A lysine on a loop, set among acidic side chains and close to a partly hydrophobic stretch of strands, stands out on the surface of this target, an integron cassette protein from Vibrionaceae. The binder was a 126-residue nanobody.

Target sequence: MAKHKKYDMLLAKADNMDLVILLKYQSNYTWSKSPNAYPPNNDYTIGFLCLPKHEEACLGALNGTKIQIREGEGDWVEVELDSKWKKTEWYMSEHFDSRTVN

Starting nanobody: EVQLVESGGGLVQPGGSLRLSCAASGRTFSDYIMAWFRQAPGQEREFVAGINGDGSTKLYADSVRGRFTNSRDNSKNTLYLQMNSLRAEDTAVYYCAAVLDDDGPVGIKPRDYTYWGQGTLVTVSS

Predicted complex (target, then binder):
Amino acid sequence: MAKHKKYDMLLAKADNMDLVILLKYQSNYTWSKSPNAYPPNNDYTIGFLCLPKHEEACLGALNGTKIQIREGEGDWVEVELDSKWKKTEWYMSEHFDSRTVN
Amino acid sequence: EVQLVESGGGLVQPGGSLRLSCAASGRTFSDYIMAWFRQAPGQEREFVAGINGDGSTKLYADSVRGRFTNSRDNSKNTLYLQMNSLRAEDTAVYYCAAVLDDDGPVGIKPRDYTYWGQGTLVTVSS
């Protein structure tokens, strides 16, 4: 039968229950933090997972705020982020710091 | 094995624009994280811009923020760098770099990248 609509996110969340779930309705422009324990099995929302330390930056970037990241003690770089979630990105790694830029 | 060839370098006046291209051959282009680095005489290679396989994440050094735009066309196996508002300090050899996009975020250090082009010279002079 059909896979869960957010299958890869579901697996990642099951592997790390501390991950933050961000959601947006397809009809809306605004992302918000989800209180749900797992990503919802539907087509009318878009999901995005990140480590708790990256919640503010990811939510900001998805809602149009400029953000920066750095790896370890390296220089800060500006990030352009779209809504396509990937498990291998910086927001899934403790080796990055992130911040919003006003 | 991936081969990278940069083009589009040249002499340009301050405030001018230039578009660099990096043609990739060998393996599937969309499987690679791509980046631009530059090196001025007596300096280490400096990160300029990076982009993941499908373009969903793009990174820019503070020194080029708002002036340079990194993009890729996976149907043409080509990476682009649009450079606007060029300054004398942008004078450098610009390198295209690639690494397999299989287990990490877009790297910002030269050692994060496996394949390198030969570079294209950009000179910004008054």

All structures and changes in binding described here were computed, not measured. Each step made one change to the best design so far, called the reference.

## Step 1: L59G

Binder Leu59, in CDR2, had no assignable contacts, because the starting design could not be placed reliably on the target. The L59G variant was predicted to underperform the reference. Its placement was also uncertain, so contacts could not explain the result.

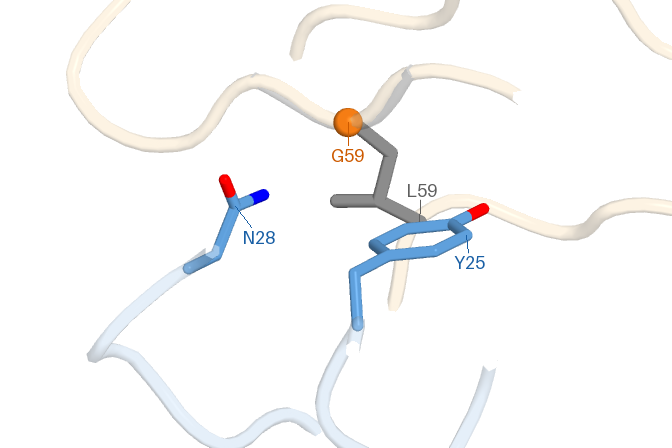
L59G near target Tyr25 and Asn28, with the old binder laid onto the new pose (old side chain gray, new one orange, target residues blue). Dashes in these pictures mark polar contacts in a single prediction; the text counts only contacts that most of the models share.

## Step 2: N52W

Binder Asn52, also in CDR2, likewise had no defined partner. With N52W in place, the binder appeared in the model to fall behind the reference. The bulky ring brought no settled pose, leaving the cause unclear.

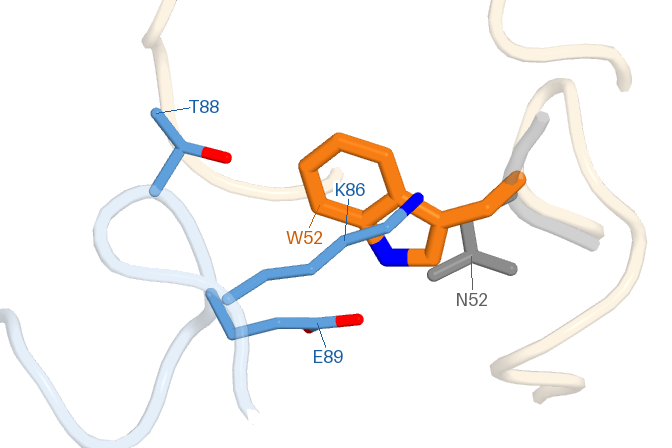
N52W near target Lys86, Thr88 and Glu89.

## Step 3: D101K

This change reversed the charge of Asp101, in CDR3 of the still unplaced binder. Predicted binding for D101K was better than that of the reference. Lys101 made no lasting target contact, so any benefit was probably indirect, perhaps through charge balance or loop shape. D101K was carried forward.

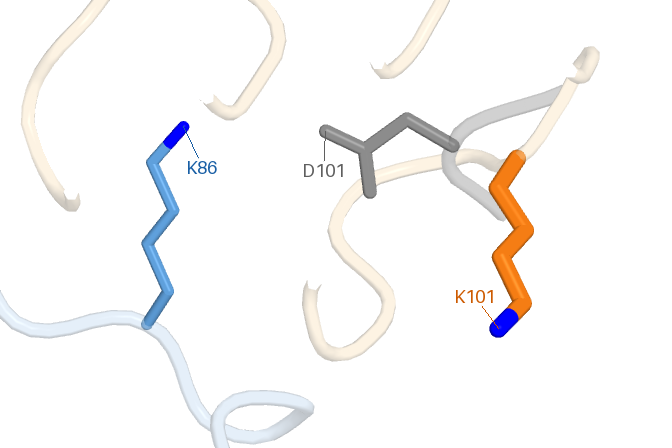
D101K near target Lys86.

## Step 4: T57D

In the new reference, binder Thr57 in CDR2 lay against target Glu89 and hydrogen-bonded to it. Introduced here, T57D was a large setback for predicted binding. The variant had no reliable pose, plausibly because a carboxylate would repel the glutamate that the hydroxyl had engaged.

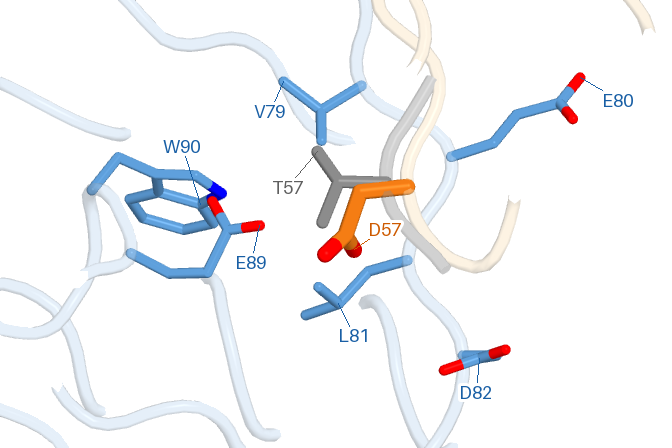
T57D laid onto the earlier pose, with target Val79, Glu80, Leu81, Asp82, Glu89 and Trp90.

## Step 5: T57F

The same threonine, partner of target Glu89, next became aromatic. Modelled target engagement with T57F was greatly reduced relative to the reference, and no dependable pose emerged. Phenylalanine cannot donate the hydrogen bond and may have been too large. Both replacements suggested a need for a small donor.

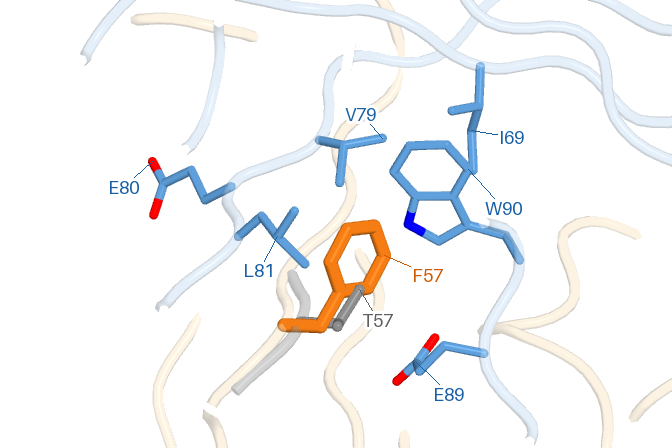
T57F laid onto the earlier pose, with target Ile69, Val79, Glu80, Leu81, Glu89 and Trp90.

## Step 6: S56G

Binder Ser56 in CDR2 shared a backbone hydrogen bond with target Asp82 and rested against target Lys84. Between S56G and the reference, the predicted advantage went to the variant, and the change was kept.

Gly56 retained the backbone bond but not the packing. Binder Asp103 lost its packing and salt bridge with target Lys86, and binder Asp54 came near the like-charged target Asp82. These shifts did not explain a gain, though glycine's flexibility may have eased the CDR2 turn.

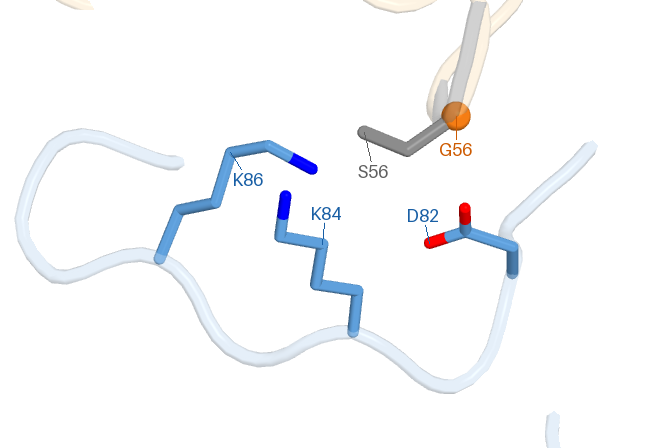
S56G with target Asp82, Lys84 and Lys86.

## Step 7: I108N

Binder Ile108 in CDR3 sat against target Val77. The I108N variant's predicted binding fell far below that of the reference. Asn108 only grazed target Asp75 and Val77, and binder Asp54 moved away from target Asp82. A polar amide was probably a poor substitute for hydrocarbon against valine.

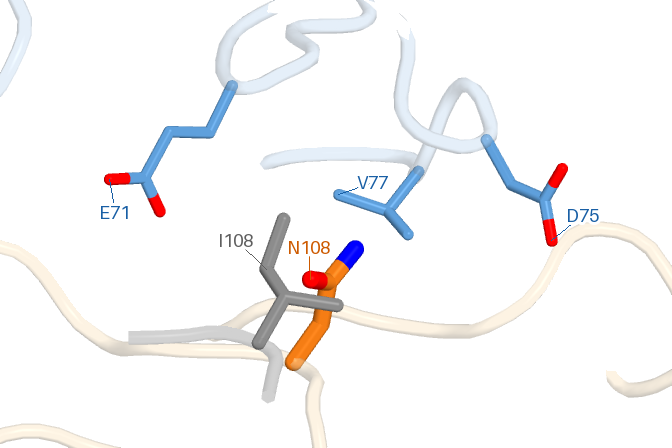
I108N with target Glu71, Asp75 and Val77.

## Step 8: L59V

Binder Leu59 now covered a hydrophobic patch formed by target Ile69, Val77 and Val79. With L59V in place, the binder was expected to underperform the reference badly. Its pose became uncertain. Valine is also hydrophobic, but it is shorter and branches earlier, so it probably could not reach across the patch.

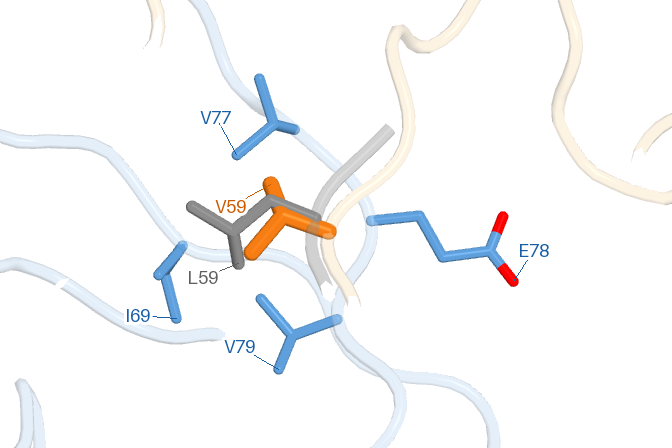
L59V with target Ile69, Val77, Glu78 and Val79.

## Step 9: D54Y

Binder Asp54 in CDR2 formed salt bridges with target Lys84 and Lys86, despite lying near target Asp82. Computed binding for D54Y was far worse than that of the reference. Tyr54 found no steady partner, and binder Gly56 lost its backbone bond to target Asp82, although binder Lys58 gained packing against target Glu80. Removing the charge likely unfastened the turn.

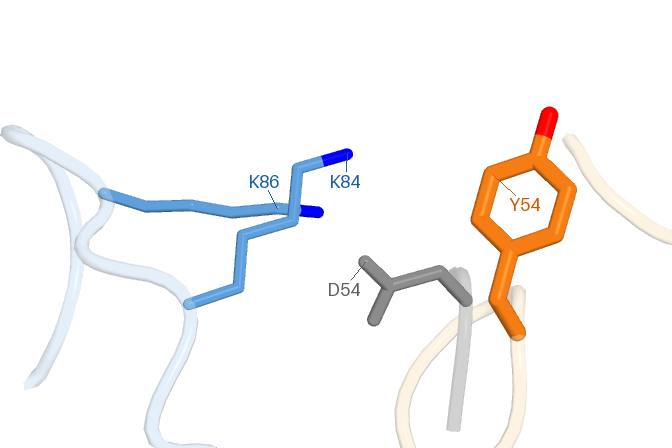
D54Y with target Lys84 and Lys86.

## Step 10: D54E

This change lengthened the binder acid that bridged target Lys84 and Lys86. In this binder, D54E was a predicted setback. Glu54 merely brushed target Lys86. Again binder Gly56 lost its backbone bond while binder Lys58 settled against target Glu80. Charge alone seemed insufficient, and aspartate's shorter reach probably mattered too.

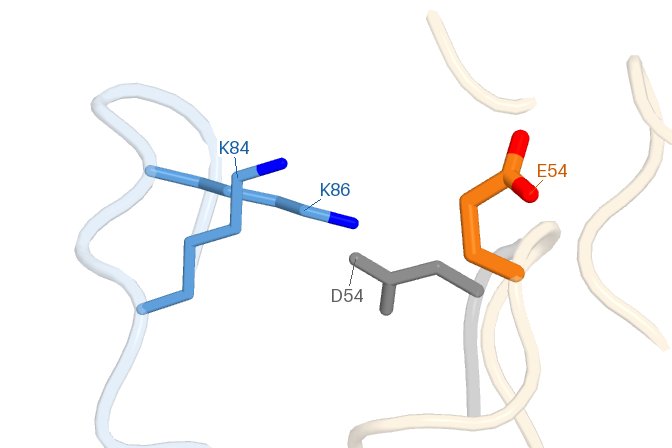
D54E with target Lys84 and Lys86.

## Step 11: G53E

Binder Gly53 in CDR2 had no consistent contact with the target. With G53E, modelled engagement improved greatly over the reference. Glu53 lay along target Lys86 and formed a salt bridge with it, likely giving that lysine a second acidic partner without displacing binder Asp54. G53E joined D101K+S56G in the reference.

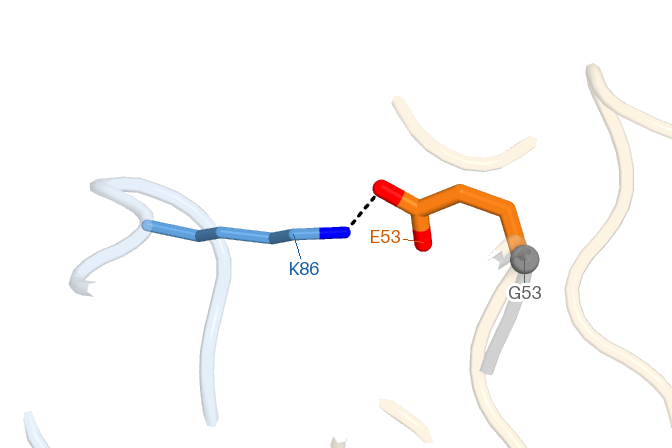
G53E with target Lys86.

## Step 12: L59D

An acid replaced binder Leu59 over target Ile69, Val77 and Val79. Between L59D and the reference, the prediction strongly favored the reference. The variant could not be placed with confidence, probably because burying a charge against hydrocarbon strips away its water and offers no partner in return.

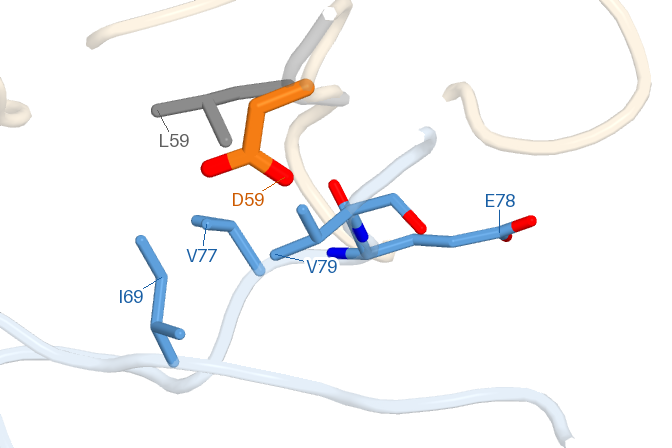
L59D laid onto the earlier pose, with target Ile69, Val77, Glu78 and Val79.

## Step 13: K58N

Binder Lys58 in CDR2 was hydrogen-bonded, backbone to backbone, with target Glu80. The K58N variant was predicted to trail the reference by a wide margin. The binder adopted a different pose, with Asn58 just skimming target Glu71 and Phe96. Even a backbone contact can depend on the side chain, which here may have supported the strand's shape or complemented nearby target acids.

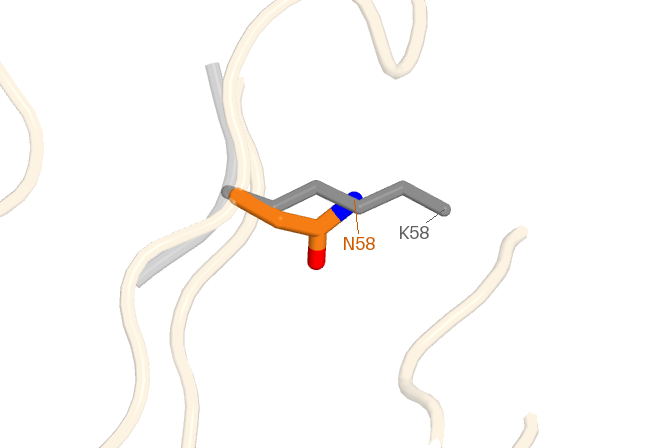
K58N, with the old binder laid onto the new pose and no target residue near enough to draw.

## Step 14: E53Q

Binder Glu53, which lay against target Lys86 in a salt bridge, became its neutral amide. With E53Q in place, the modelled binder appeared far weaker than the reference. Gln53 held no stable contact, and binder Ile108 lost its hold on target Arg70 and Glu71. Since the two side chains are similar in size, charge was likely what made glutamate useful.

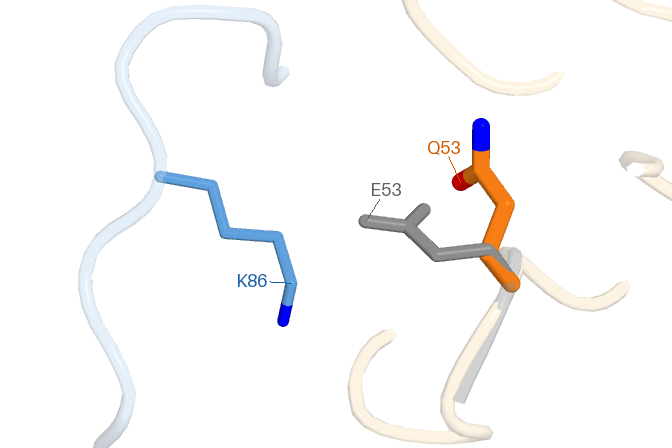
E53Q with target Lys86.

## Step 15: G107S

Binder Gly107 in CDR3 made only glancing contact with target Glu71. Predicted binding for G107S was worse than that of the reference. Ser107 touched that glutamate just as lightly, but binder Ile108 lost its packing on target Arg70 and Glu71 and its backbone hydrogen bond to the latter. Binder Glu53 also approached the like-charged target Glu89. The added side chain may have reshaped CDR3.

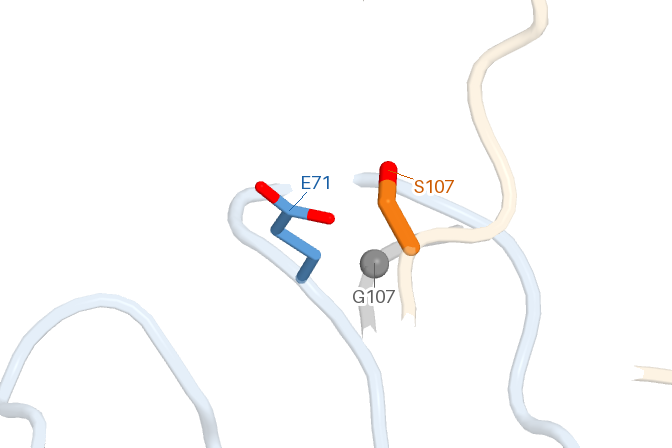
G107S with target Glu71.

## Step 16: K58V

Binder Lys58, the backbone partner of target Glu80, became valine. Introduced here, K58V was a major setback for computed binding. The pose changed again, leaving Val58 in faint contact with target Glu71 and Phe96. Valine generally suits strands, so the loss of lysine's charge or length seemed a better explanation for both replacements than strand preference.

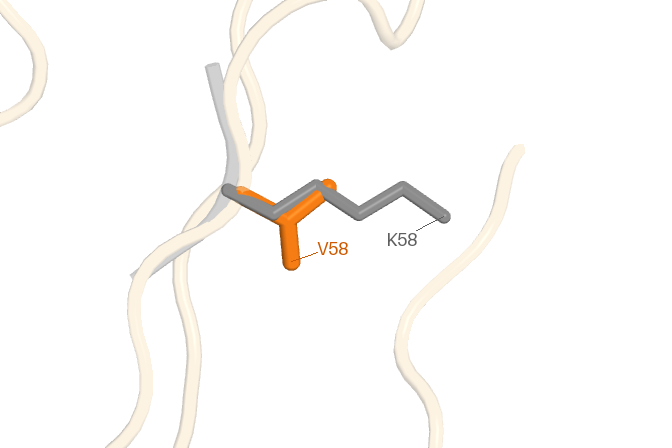
K58V, with the old binder laid onto the new pose and no target residue near enough to draw.

## Step 17: G56F

Binder Gly56 met the target through its backbone bond with target Asp82. Between G56F and the reference, the predicted advantage stayed with the reference. Phe56 kept the bond and added packing against target Asp82 and Lys84, while binder Asp54 drew away from target Asp82. Serine and phenylalanine both touched more than glycine yet fared worse, suggesting that backbone freedom mattered more here.

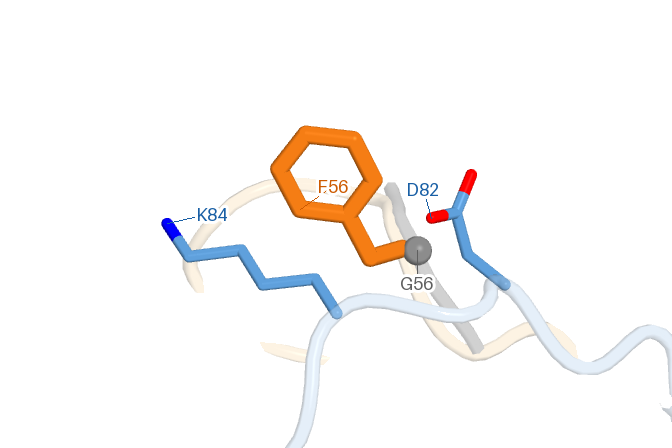
G56F with target Asp82 and Lys84.

## What the target favored

The best design carried G53E+S56G+D101K. It was predicted to bind far better than the start, with a confidently modelled interface.

Final nanobody: EVQLVESGGGLVQPGGSLRLSCAASGRTFSDYIMAWFRQAPGQEREFVAGINEDGGTKLYADSVRGRFTNSRDNSKNTLYLQMNSLRAEDTAVYYCAAVLKDDGPVGIKPRDYTYWGQGTLVTVSS

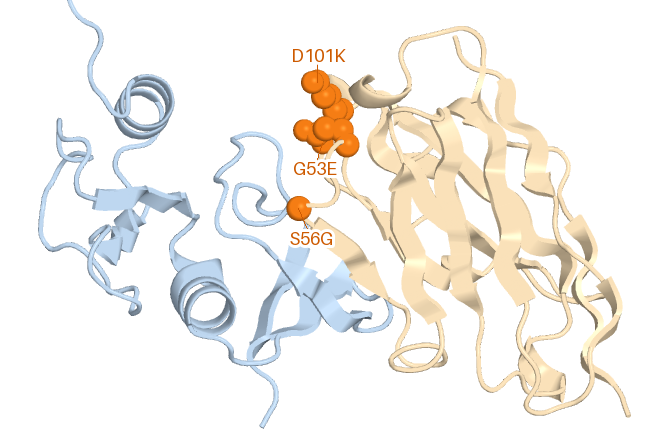
The final complex, with the target pale blue, the binder pale orange and the changes G53E+S56G+D101K as orange spheres.

The predictions favored an interface led by CDR2. Binder Gly56, Lys58 and framework Tyr60 paired their backbones with target Asp82, Glu80 and Glu78, respectively. Beside them, binder Glu53 engaged target Lys86, and the shorter Asp54 bridged target Lys84 and Lys86. Small polar side chains, binder Asn52 and Thr57, hydrogen-bonded to target Glu89.

Hydrophobic contacts completed the modelled site. Binder Leu59 covered target Ile69, Val77 and Val79, with binder Phe47 and Ile108 also meeting target Val77. Binder Pro105, never varied, rested on target Glu89, Trp90 and Phe96.

On the binder, the predictions thus favored glutamate at 53, aspartate at 54, a small donor at 57, lysine at 58 and sizeable aliphatic side chains at 59 and 108. They also preferred glycine at 56 and 107 and, without a contact to explain it, lysine over aspartate at 101. They argued against neutralizing the CDR2 acids, adding side chains to those glycines, placing bulk or negative charge at 57, and offering short or polar residues to the hydrophobic patch.